# Redesigning a minibinder against a YdhG-like domain-containing protein

The starting design was a helical minibinder of 68 residues, modelled against a YdhG-like domain-containing protein. Every structure here was computed, and every verdict on binding is a prediction from a modelled interface, not a measurement.

Target: MGTTVDEFVKTKVLPEYRDIVMALRTLMKEYAPNAKEEISYGIPAYKGRRILAVISPTKKGITFAFSRGAEFEDKYGLLEGVGKVSKNVRISHLKDVNKTALRYYIRQALKLDAEKGR

Starting design: MDFLEEFPEEVQKRFRKIEKRYEKGKTLSKKEMAEAVDLAAENEEYADATIILVATLIRMLNELEEEQ

Computed backbone of the complex, before any changes:
Amino acid sequence: MGTTVDEFVKTKVLPEYRDIVMALRTLMKEYAPNAKEEISYGIPAYKGRRILAVISPTKKGITFAFSRGAEFEDKYGLLEGVGKVSKNVRISHLKDVNKTALRYYIRQALKLDAEKGR
Amino acid sequence: MDFLEEFPEEVQKRFRKIEKRYEKGKTLSKKEMAEAVDLAAENEEYADATIILVATLIRMLNELEEEQ
């Protein structure tokens, strides 16, 4: 991982949400170790064969978006979004970083990325 | 260069219309957002750029909701 994502956290993420971003980075390193963490179009992205997830800060929290999230089973009901392809989780507090749910979503993102097509 | 320039003009027009409403503090249409995203997603060439479009639109929506 390059210093570019570290610089993004320092310069583009409000101080109160930096711990959330760092928790998400830790989870991605743990559950998706072969996905490359990079800056893509100005935000952190996790790339397998394609970008499978991105971290997008807002003024009120962090959006953790999955490129193919609309294809996920949504056991925990945390997925939101628009359109037919992607879904995201909205995280406003560190306590909202639900490790069990995120592991479940990340594993599906990895499975879909490994499949041919789409 | 911005992610938007990679898309066909129609996707760009749709995004700019939504962006203008956001800049005015007006309610955003999830239907219009979905239409822009789904149009962008029709061509897999834009798959990586499309998630950036989605993240940008969701950021706009969430920031307006949180101001209420």
């Amino acid at each position: 991982m390059g210093t570019t994502v570290d610089e993004f956290v320092k310069t583009k993420v409000l101080p109160e949400y930096r711990d959330i971003v760092m928790a998400l980075r830790t989870l991605m390193k743990e559950y998706a170790p072969n996905a490359k963490e990079e800056i893509s179009y100005g935000i952190p992205a996790y790339k397998g064969r394609r970008i499978l997830a991105v971290i997008s800060p807002t003024k009120k929290g962090i959006t953790f978006a999955f490129s193919r999230g609309a294809e996920f089973e949504d056991k925990y009901g945390l997925l939101e979004g628009v359109g037919k392809v992607s879904k995201n989780v909205r995280i406003s507090h560190l306590k909202d970083v639900n490790k069990t749910a995120l592991r479940y979503y990340i594993r599906q993102a990895l499975k879909l990325d490994a499949e041919k097509g789409r | 260069m911005d992610f938007l320039e990679e898309f066909p003009e129609e996707v760009q027009k749709r995004f700019r219309k939504i962006e203008k409403r956001y800049e005015k503090g007006k309610t955003l249409s999830k239907k219009e957002m979905a239409e822009a995203v789904d149009l962008a997603a029709e061509n897999e060439e834009y798959a990586d750029a499309t998630i950036i479009l989605v993240a940008t639109l969701i950021r706009m929506l969430n920031e307006l909701e949180e101001e209420q």

The binder's helix 3 lay across the target's strands and nearby loops, with Ile51 and Ile52 on largely hydrophobic surface and Asp48 and Glu65 paired with target Lys47 and Arg90, respectively. Helix 2 rested against the target's Val82–Lys84 loop, while binder Phe3 and Glu6 met target Tyr41.

Each mutant was built from and compared with the best design so far, called the reference. All changes were to the binder.

## Lys30Arg, Asp38Asn, Leu64Ser

In helix 2, Lys30 touched target Val82, and Asp38 lay against target Gly83 and Lys84, hydrogen-bonding to the latter's backbone. Leu64, in helix 3, had no lasting target contact.

The mutant ranked better and became the reference. Arg30 and Asn38 kept their predecessors' contacts, though Arg30 sat near the like-charged target Arg90, and Ser64 remained uninvolved. Binder Ala41 and Asp48 gained packing on target Val85 and Arg50, respectively. Helix 2 may have settled more snugly, but no single change could be credited.

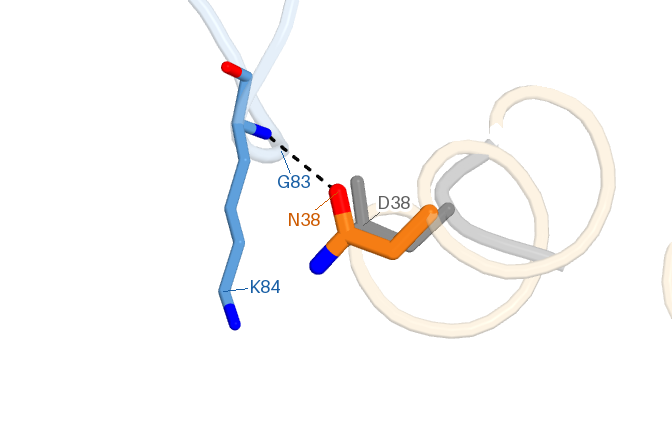
Asp38Asn beside target Gly83 and Lys84, with the old side chain gray, the new one orange and target residues blue. Only one of the repeated predictions is pictured each time, with dashes for its possible hydrogen bonds; a bond that most other predictions lack is treated as absent in the text.

## Ala34Lys, Glu44Leu, Val54His

Ala34 in helix 2 rested on target Val82, and Val54 in helix 3 on target Ser86. Glu44, in the connecting loop, grazed target Arg50, Gly117 and Arg118.

This combination ranked far worse, and no reliable complex emerged. Removing an acid near target arginines while adding a lysine may have spoiled the charge match.

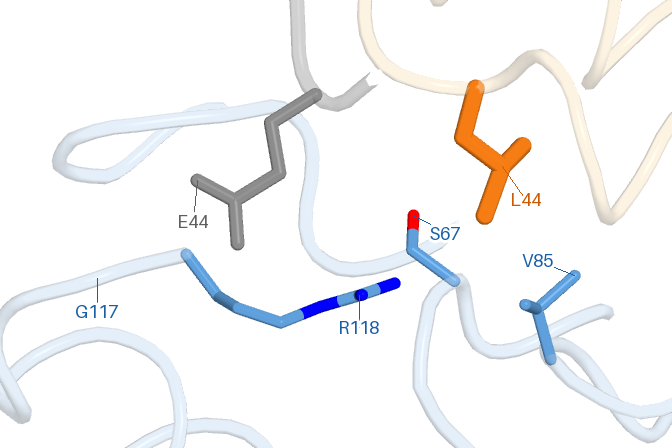
Glu44Leu, overlaid on the reference pose, with target Ser67, Val85, Gly117 and Arg118.

## Arg30Phe, Val37Phe, Ile51Asn

Arg30 touched target Val82, while Val37 only brushed Val82 and Val85. Binder Ile51 nestled among the target's Ile51, Val54, Ala65 and Ser67.

The result ranked far worse, with its placement uncertain. A polar amide probably suited that hydrophobic patch poorly, although the new phenylalanines could also have crowded helix 2.

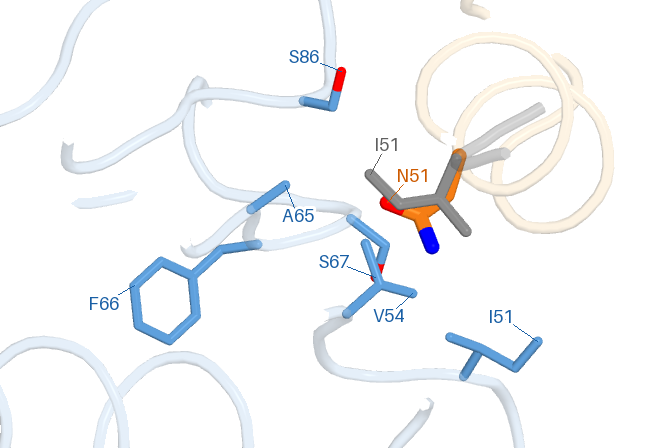
Ile51Asn among target Ile51, Val54, Ala65, Phe66, Ser67 and Ser86.

## Ile51Tyr, Ile52Val, Ala55Gly

These changes fell in mid-helix 3. Beside binder Ile51 and its patch, Ile52 contacted target Tyr41 and Ile43, and Ala55 skimmed target Ile43, Val54 and Ser56.

The mutant ranked far worse and could not be positioned with confidence. Tyrosine may have been too bulky, and glycine tends to destabilize helices.

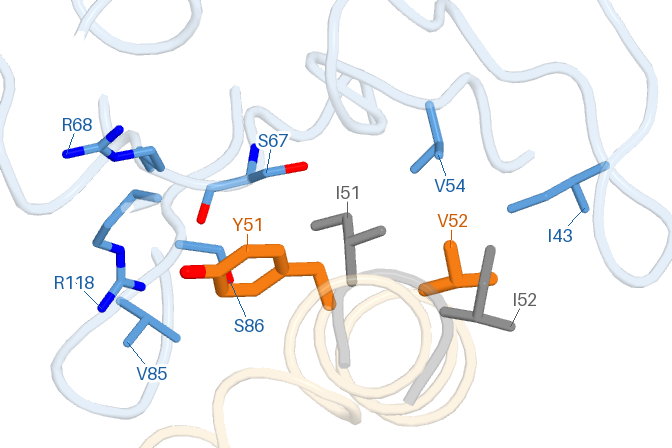
Ile51Tyr and Ile52Val, overlaid on the reference pose, near target Ile43, Val54, Ser67, Val85 and Ser86.

## Met33Phe, Asn38His, Glu66Asp

Met33 lay on target Val82, and Asn38 held the backbone of target Lys84. Near the end of helix 3, Glu66 touched target Lys59 and Lys60.

Together these changes ranked far worse, leaving no dependable pose. Rigid rings in helix 2 may have fitted the target loop less readily than methionine and asparagine.

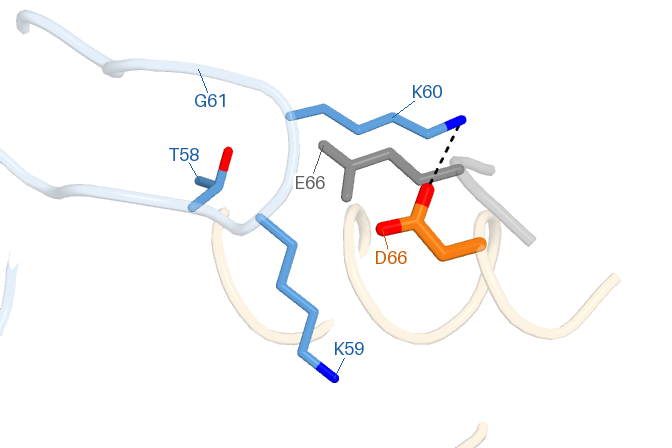
Glu66Asp beside target Thr58, Lys59, Lys60 and Gly61.

## Asn38Gln, Glu44Tyr, Glu63Lys

Asn38 was hydrogen-bonded to target Lys84, Glu44 lay loosely by target Arg50 and Arg118, and Glu63 in helix 3 leaned on target Thr58 and Lys59.

This mutant ranked far worse, without a trustworthy binding mode. It removed acids from basic surroundings and put a lysine beside target Lys59, so poorer electrostatics was a plausible cause.

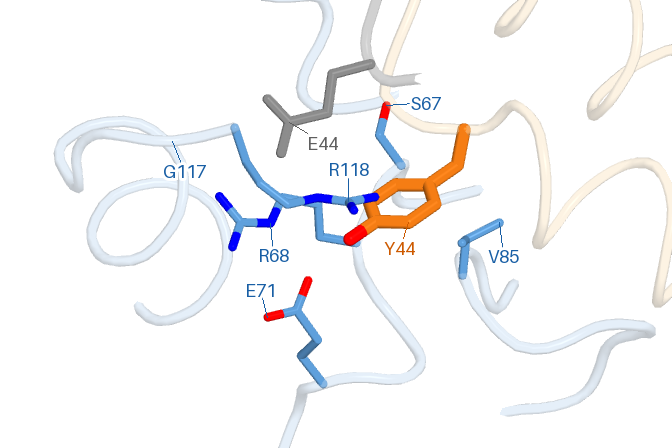
Glu44Tyr, overlaid on the reference pose, near target Ser67, Arg68, Glu71 and Arg118.

## Val37Ala, Ile52Val, Glu66Gln

Val37 lightly touched target Val82 and Val85, Ile52 covered target Tyr41 and Ile43, and Glu66 met target Lys59 and Lys60.

The design ranked far worse. Val52 retained Tyr41 but lost Ile43, Ala37 just reached target Gly83, and Gln66 grazed target Lys60 and Arg90. Binder Arg30 and Met33 both left target Val82, suggesting that helix 2 had loosened.

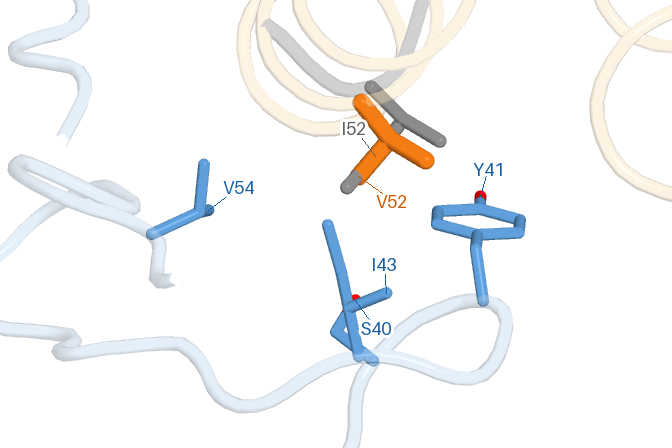
Ile52Val with target Ser40, Tyr41, Ile43 and Val54.

## Met33Leu, Ile58Ala, Arg59Ala

Met33 and Ile58, from helices 2 and 3, both contacted target Val82. Arg59 lay against target Thr58.

The mutant ranked far worse and had no convincing placement. The alanines probably stripped useful packing from helix 3.

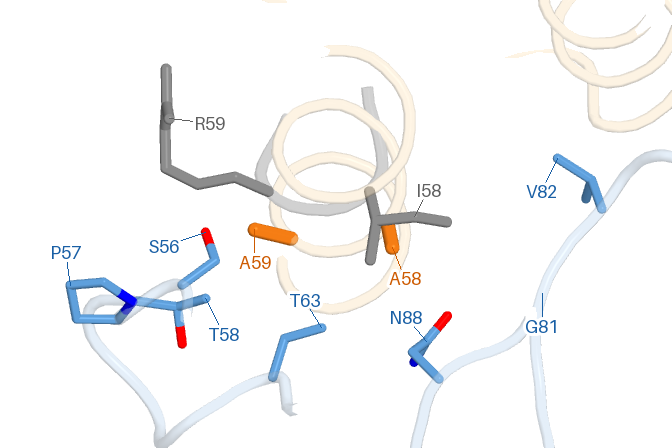
Ile58Ala and Arg59Ala near target Pro57, Thr58, Thr63 and Val82.

## Asn62Asp, Glu63Asp, Glu67Asn

Toward the end of helix 3, Asn62 hydrogen-bonded to target Arg90 and Glu63 touched target Thr58 and Lys59. Glu67 had no persistent partner.

This set ranked better, and all its changes passed into the new reference. Asp62 formed a salt bridge with target Arg90, hydrogen-bonded to Thr58 and touched Lys60. Asp63 bonded to the backbone of target Lys59, while Asn67 stayed free. Binder Glu44 and Glu65 gained salt bridges to target Arg118 and Lys60, respectively. Short acids seemed to suit this basic region, apparently outweighing lost packing by binder Met33, Val54 and Ile58.

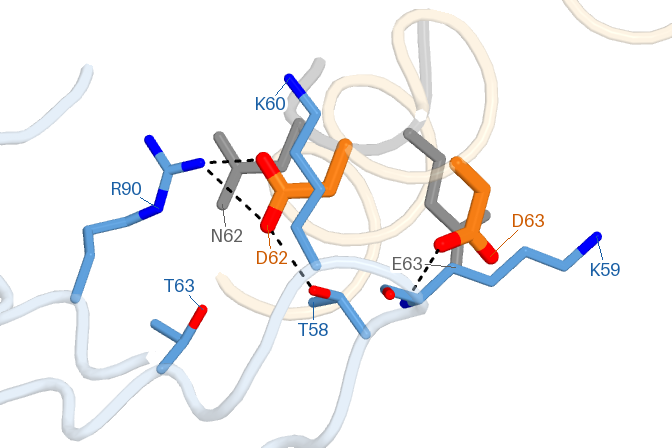
Asn62Asp and Glu63Asp with target Thr58, Lys59, Lys60, Thr63 and Arg90.

## Asp48Lys, Ile58Tyr, Glu66Gln

Early in helix 3, Asp48 paired with target Lys47 and hydrogen-bonded to the backbone of target Ile51. Ile58 now rested on target Thr63, and Glu66 on target Lys59.

The mutant ranked far worse, with no well-defined pose. Lysine at 48 would be expected to turn attraction into repulsion, and tyrosine may have overfilled position 58.

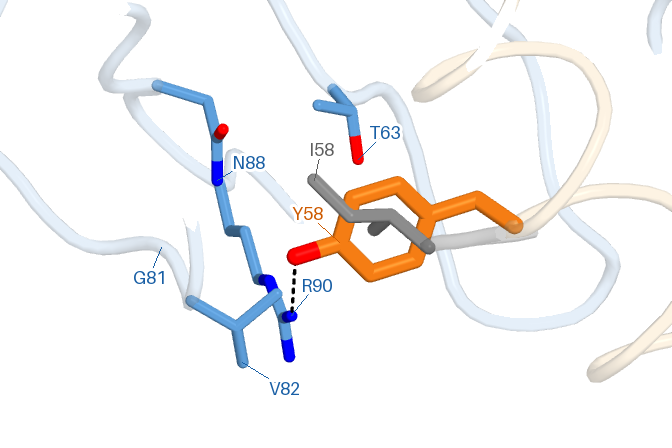
Ile58Tyr near target Thr63, Gly81, Val82, Asn88 and Arg90.

## Glu6Asp, Ala55Glu, Arg59Lys

Glu6, in a loop, hydrogen-bonded to target Tyr41. Ala55 made slight contact with target Ile43, Val54 and Ser56, and Arg59 touched target Thr58.

The ranking was essentially unchanged, so the reference stayed. Asp6 kept its bond, Glu55 met target Ser56 and Ala65 and bonded to Thr63, and Lys59 added a bond to target Pro57's backbone. Losing the salt bridges of binder Glu44 and Glu65 may have cancelled these gains.

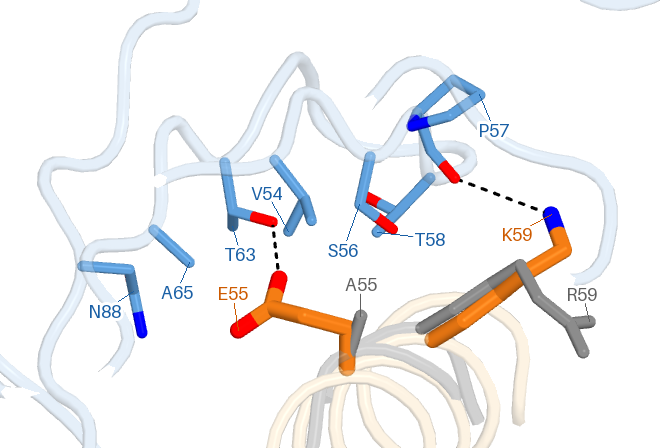
Ala55Glu and Arg59Lys near target Ser56, Pro57, Thr58, Thr63 and Ala65.

## Ile58Pro, Asp62Thr, Asp63Glu

Ile58 contacted target Thr63, Asp62 engaged target Thr58, Lys60 and Arg90, and Asp63 held the backbone of target Lys59.

This trio ranked far worse and yielded no credible complex. Proline likely disrupted helix 3, and threonine could not supply a salt bridge.

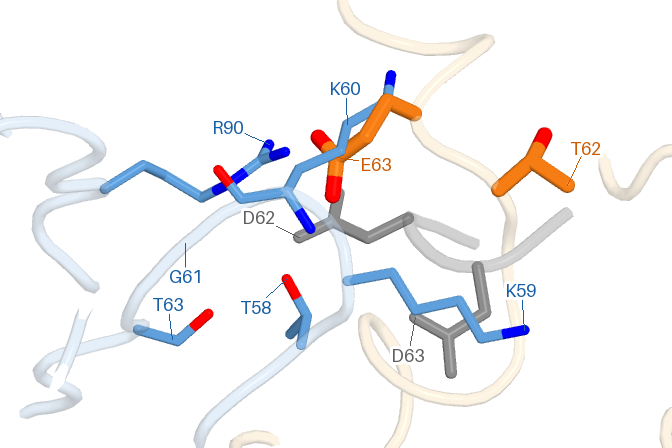
Asp62Thr and Asp63Glu, overlaid on the reference pose, with target Thr58, Lys59, Lys60 and Arg90.

## Glu44Arg, Ile51Val, Ile52Val

Glu44 paired with target Arg118 and made a backbone hydrogen bond with target Arg50. Binder Ile51 and Ile52 covered the hydrophobic patch running from target Ala65 to Tyr41.

The mutant ranked far worse. Arg44 paired with target Glu71 but approached the positive Arg68. Val52 kept its partners, while Val51 exchanged target Ile51 for Ser86. Binder Asp48 gained a salt bridge with target Arg50, yet Asn38 lost its hold on target Gly83 and Lys84. Charge reversal and reduced bulk may have shifted the binder.

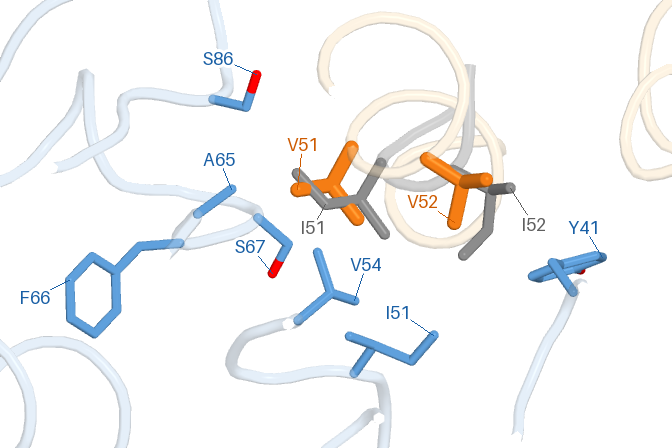
Ile51Val and Ile52Val near target Tyr41, Ile51, Val54, Ala65, Ser67 and Ser86.

## Ile52Val, Val54His, Glu66Gln

Ile52 sat on target Tyr41 and Ile43, binder Val54 grazed target Val82 and Ser86, and Glu66 touched target Lys59.

This design ranked about level with the reference and was not kept. Val52 held both partners, His54 touched target Gly81 and Ser86 and hydrogen-bonded to Asn88, and Gln66 disengaged. Each change had appeared in a far worse mutant, so those losses probably arose from accompanying changes, unless the gains here masked a cost.

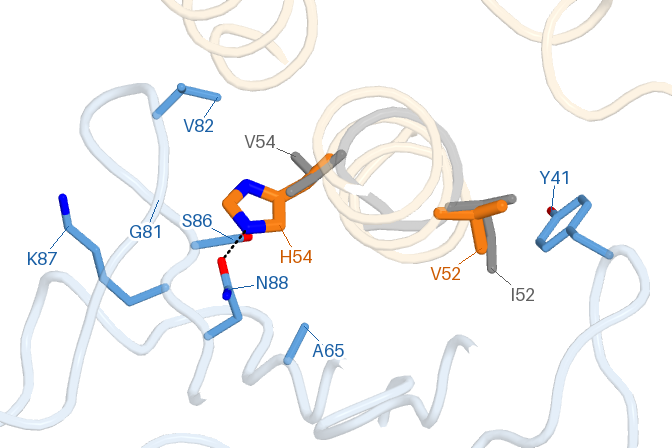
Val54His and Ile52Val near target Tyr41, Gly81, Val82, Ser86 and Asn88.

## Glu44Asp, Ile58Pro, Asp63Thr

Glu44 engaged target Arg50 and Arg118, Ile58 lay on target Thr63, and Asp63 bonded to target Lys59.

The combination ranked far worse, its docking unresolved. Proline within helix 3 was again the obvious suspect, though shortening one acid and removing another could have contributed.

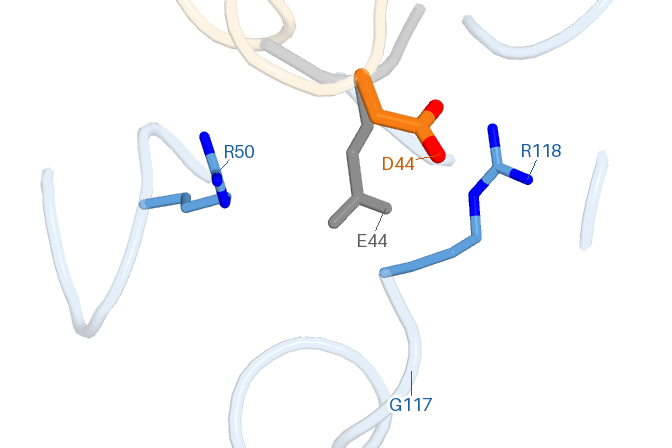
Glu44Asp with target Arg50, Gly117 and Arg118.

## Arg30Phe, Ala41Met, Glu66Gln

In helix 2, Arg30 skimmed target Gly81 and Val82, and Ala41 target Val85. Glu66 rested on target Lys59.

The mutant ranked far worse. Phe30 found no stable partner, Met41 reached target Lys84, and Gln66 touched target Lys59 and Lys60. Binder Asn38 and Ala47 lost packing on target Gly83 and Arg50, respectively. Methionine may have nudged helix 2 outward, but the contacts hardly explained so large a drop.

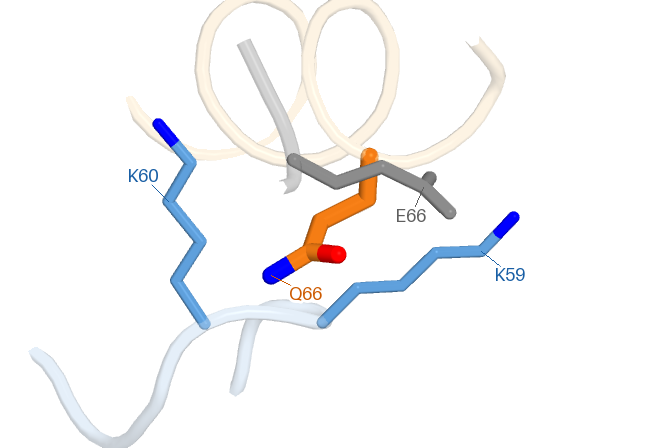
Glu66Gln beside target Lys59 and Lys60.

## Ala34Tyr, Asp48Ile, Ile51Met

Ala34 brushed target Val82 and Gly83. Asp48 bound target Lys47 and the target's Ile51 backbone, next to the patch filled by binder Ile51.

This mutant ranked far worse, with no orientation firmly predicted. Isoleucine could make neither of Asp48's polar interactions, and the tyrosine and methionine may have fitted poorly.

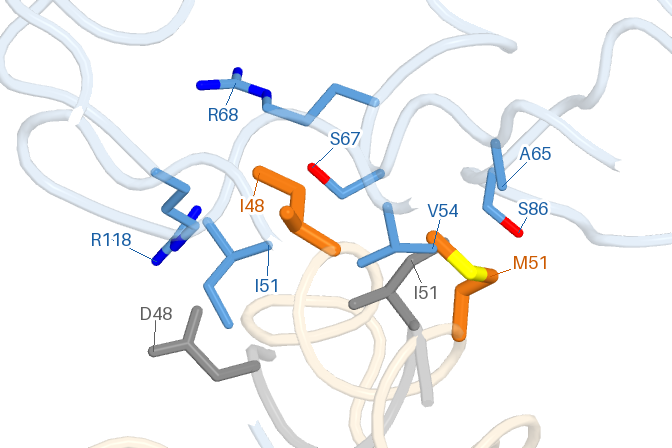
Ile51Met and Asp48Ile near target Ile51, Val54, Ala65, Ser67 and Arg68.

## Ala47Glu, Ala49Val, Glu66Ala

All these positions lay in helix 3. Ala47 touched target Arg50, Ala49 had no regular contact, and Glu66 leaned on target Lys59.

The mutant ranked better and became the reference. Glu47 formed a salt bridge with target Arg50, Val49 reached target Tyr41, and Ala66 still touched Lys59. Added charge pairing and hydrophobic contact probably helped, though their shares could not be separated.

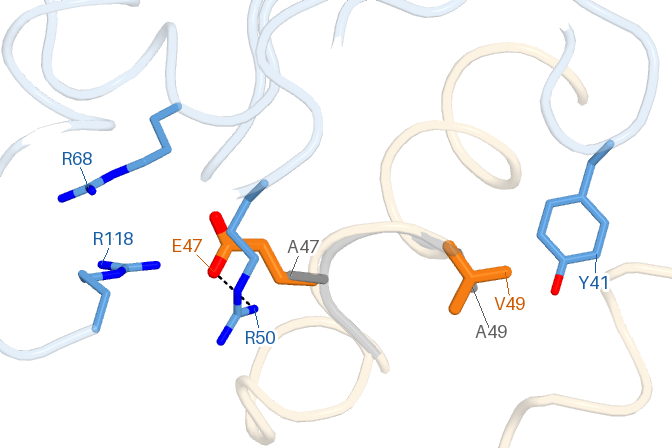
Ala47Glu and Ala49Val with target Tyr41, Arg50, Arg68 and Arg118.

## What this target wants from a binder

That mutant was the best overall, ranking far better than the start with a confidently predicted interface. It carried Lys30Arg, Asp38Asn, Ala47Glu, Ala49Val, Asn62Asp, Glu63Asp, Leu64Ser, Glu66Ala and Glu67Asn.

Final design: MDFLEEFPEEVQKRFRKIEKRYEKGKTLSRKEMAEAVNLAAENEEYEDVTIILVATLIRMLDDSEANQ

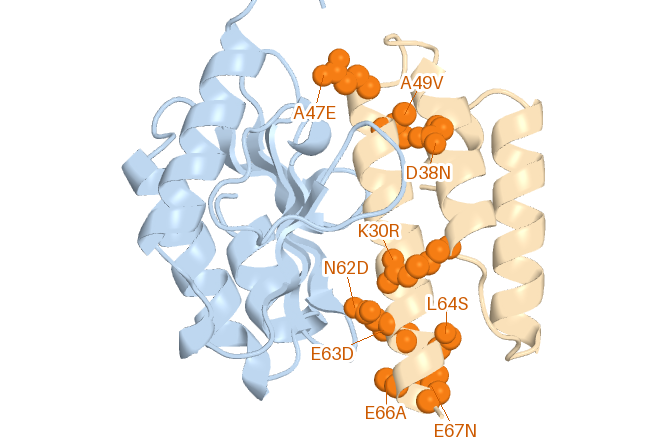
The final complex, with the target pale blue, the binder pale orange and side chains differing from the start as orange spheres.

The predictions favored an intact helix 3 with a medium-sized aliphatic center: binder Ile51 on target Val54, Ala65 and Ser67, Val49 and Ile52 on target Tyr41, and Ile58 on target Thr63. Acids flanked that center. At one end, binder Glu44, Glu47 and Asp48 faced target Arg50 and Lys47; at the other, Asp62, Asp63 and Glu65 engaged target Arg90, Lys59 and Lys60. On helix 2, the predictions favored Met33, Asn38 and a small Ala41 against the target's Val82–Val85 loop. Binder positions 52, 54, 55, 59 and 66 showed some tolerance.

The predictions disfavored positive charge at binder positions 44, 48 and 63, proline in helix 3, aromatic rings on helix 2's contact face, and every tested replacement at 44, 48, 51 and 58. Because changes always came in groups, these preferences remained inferences about individual positions.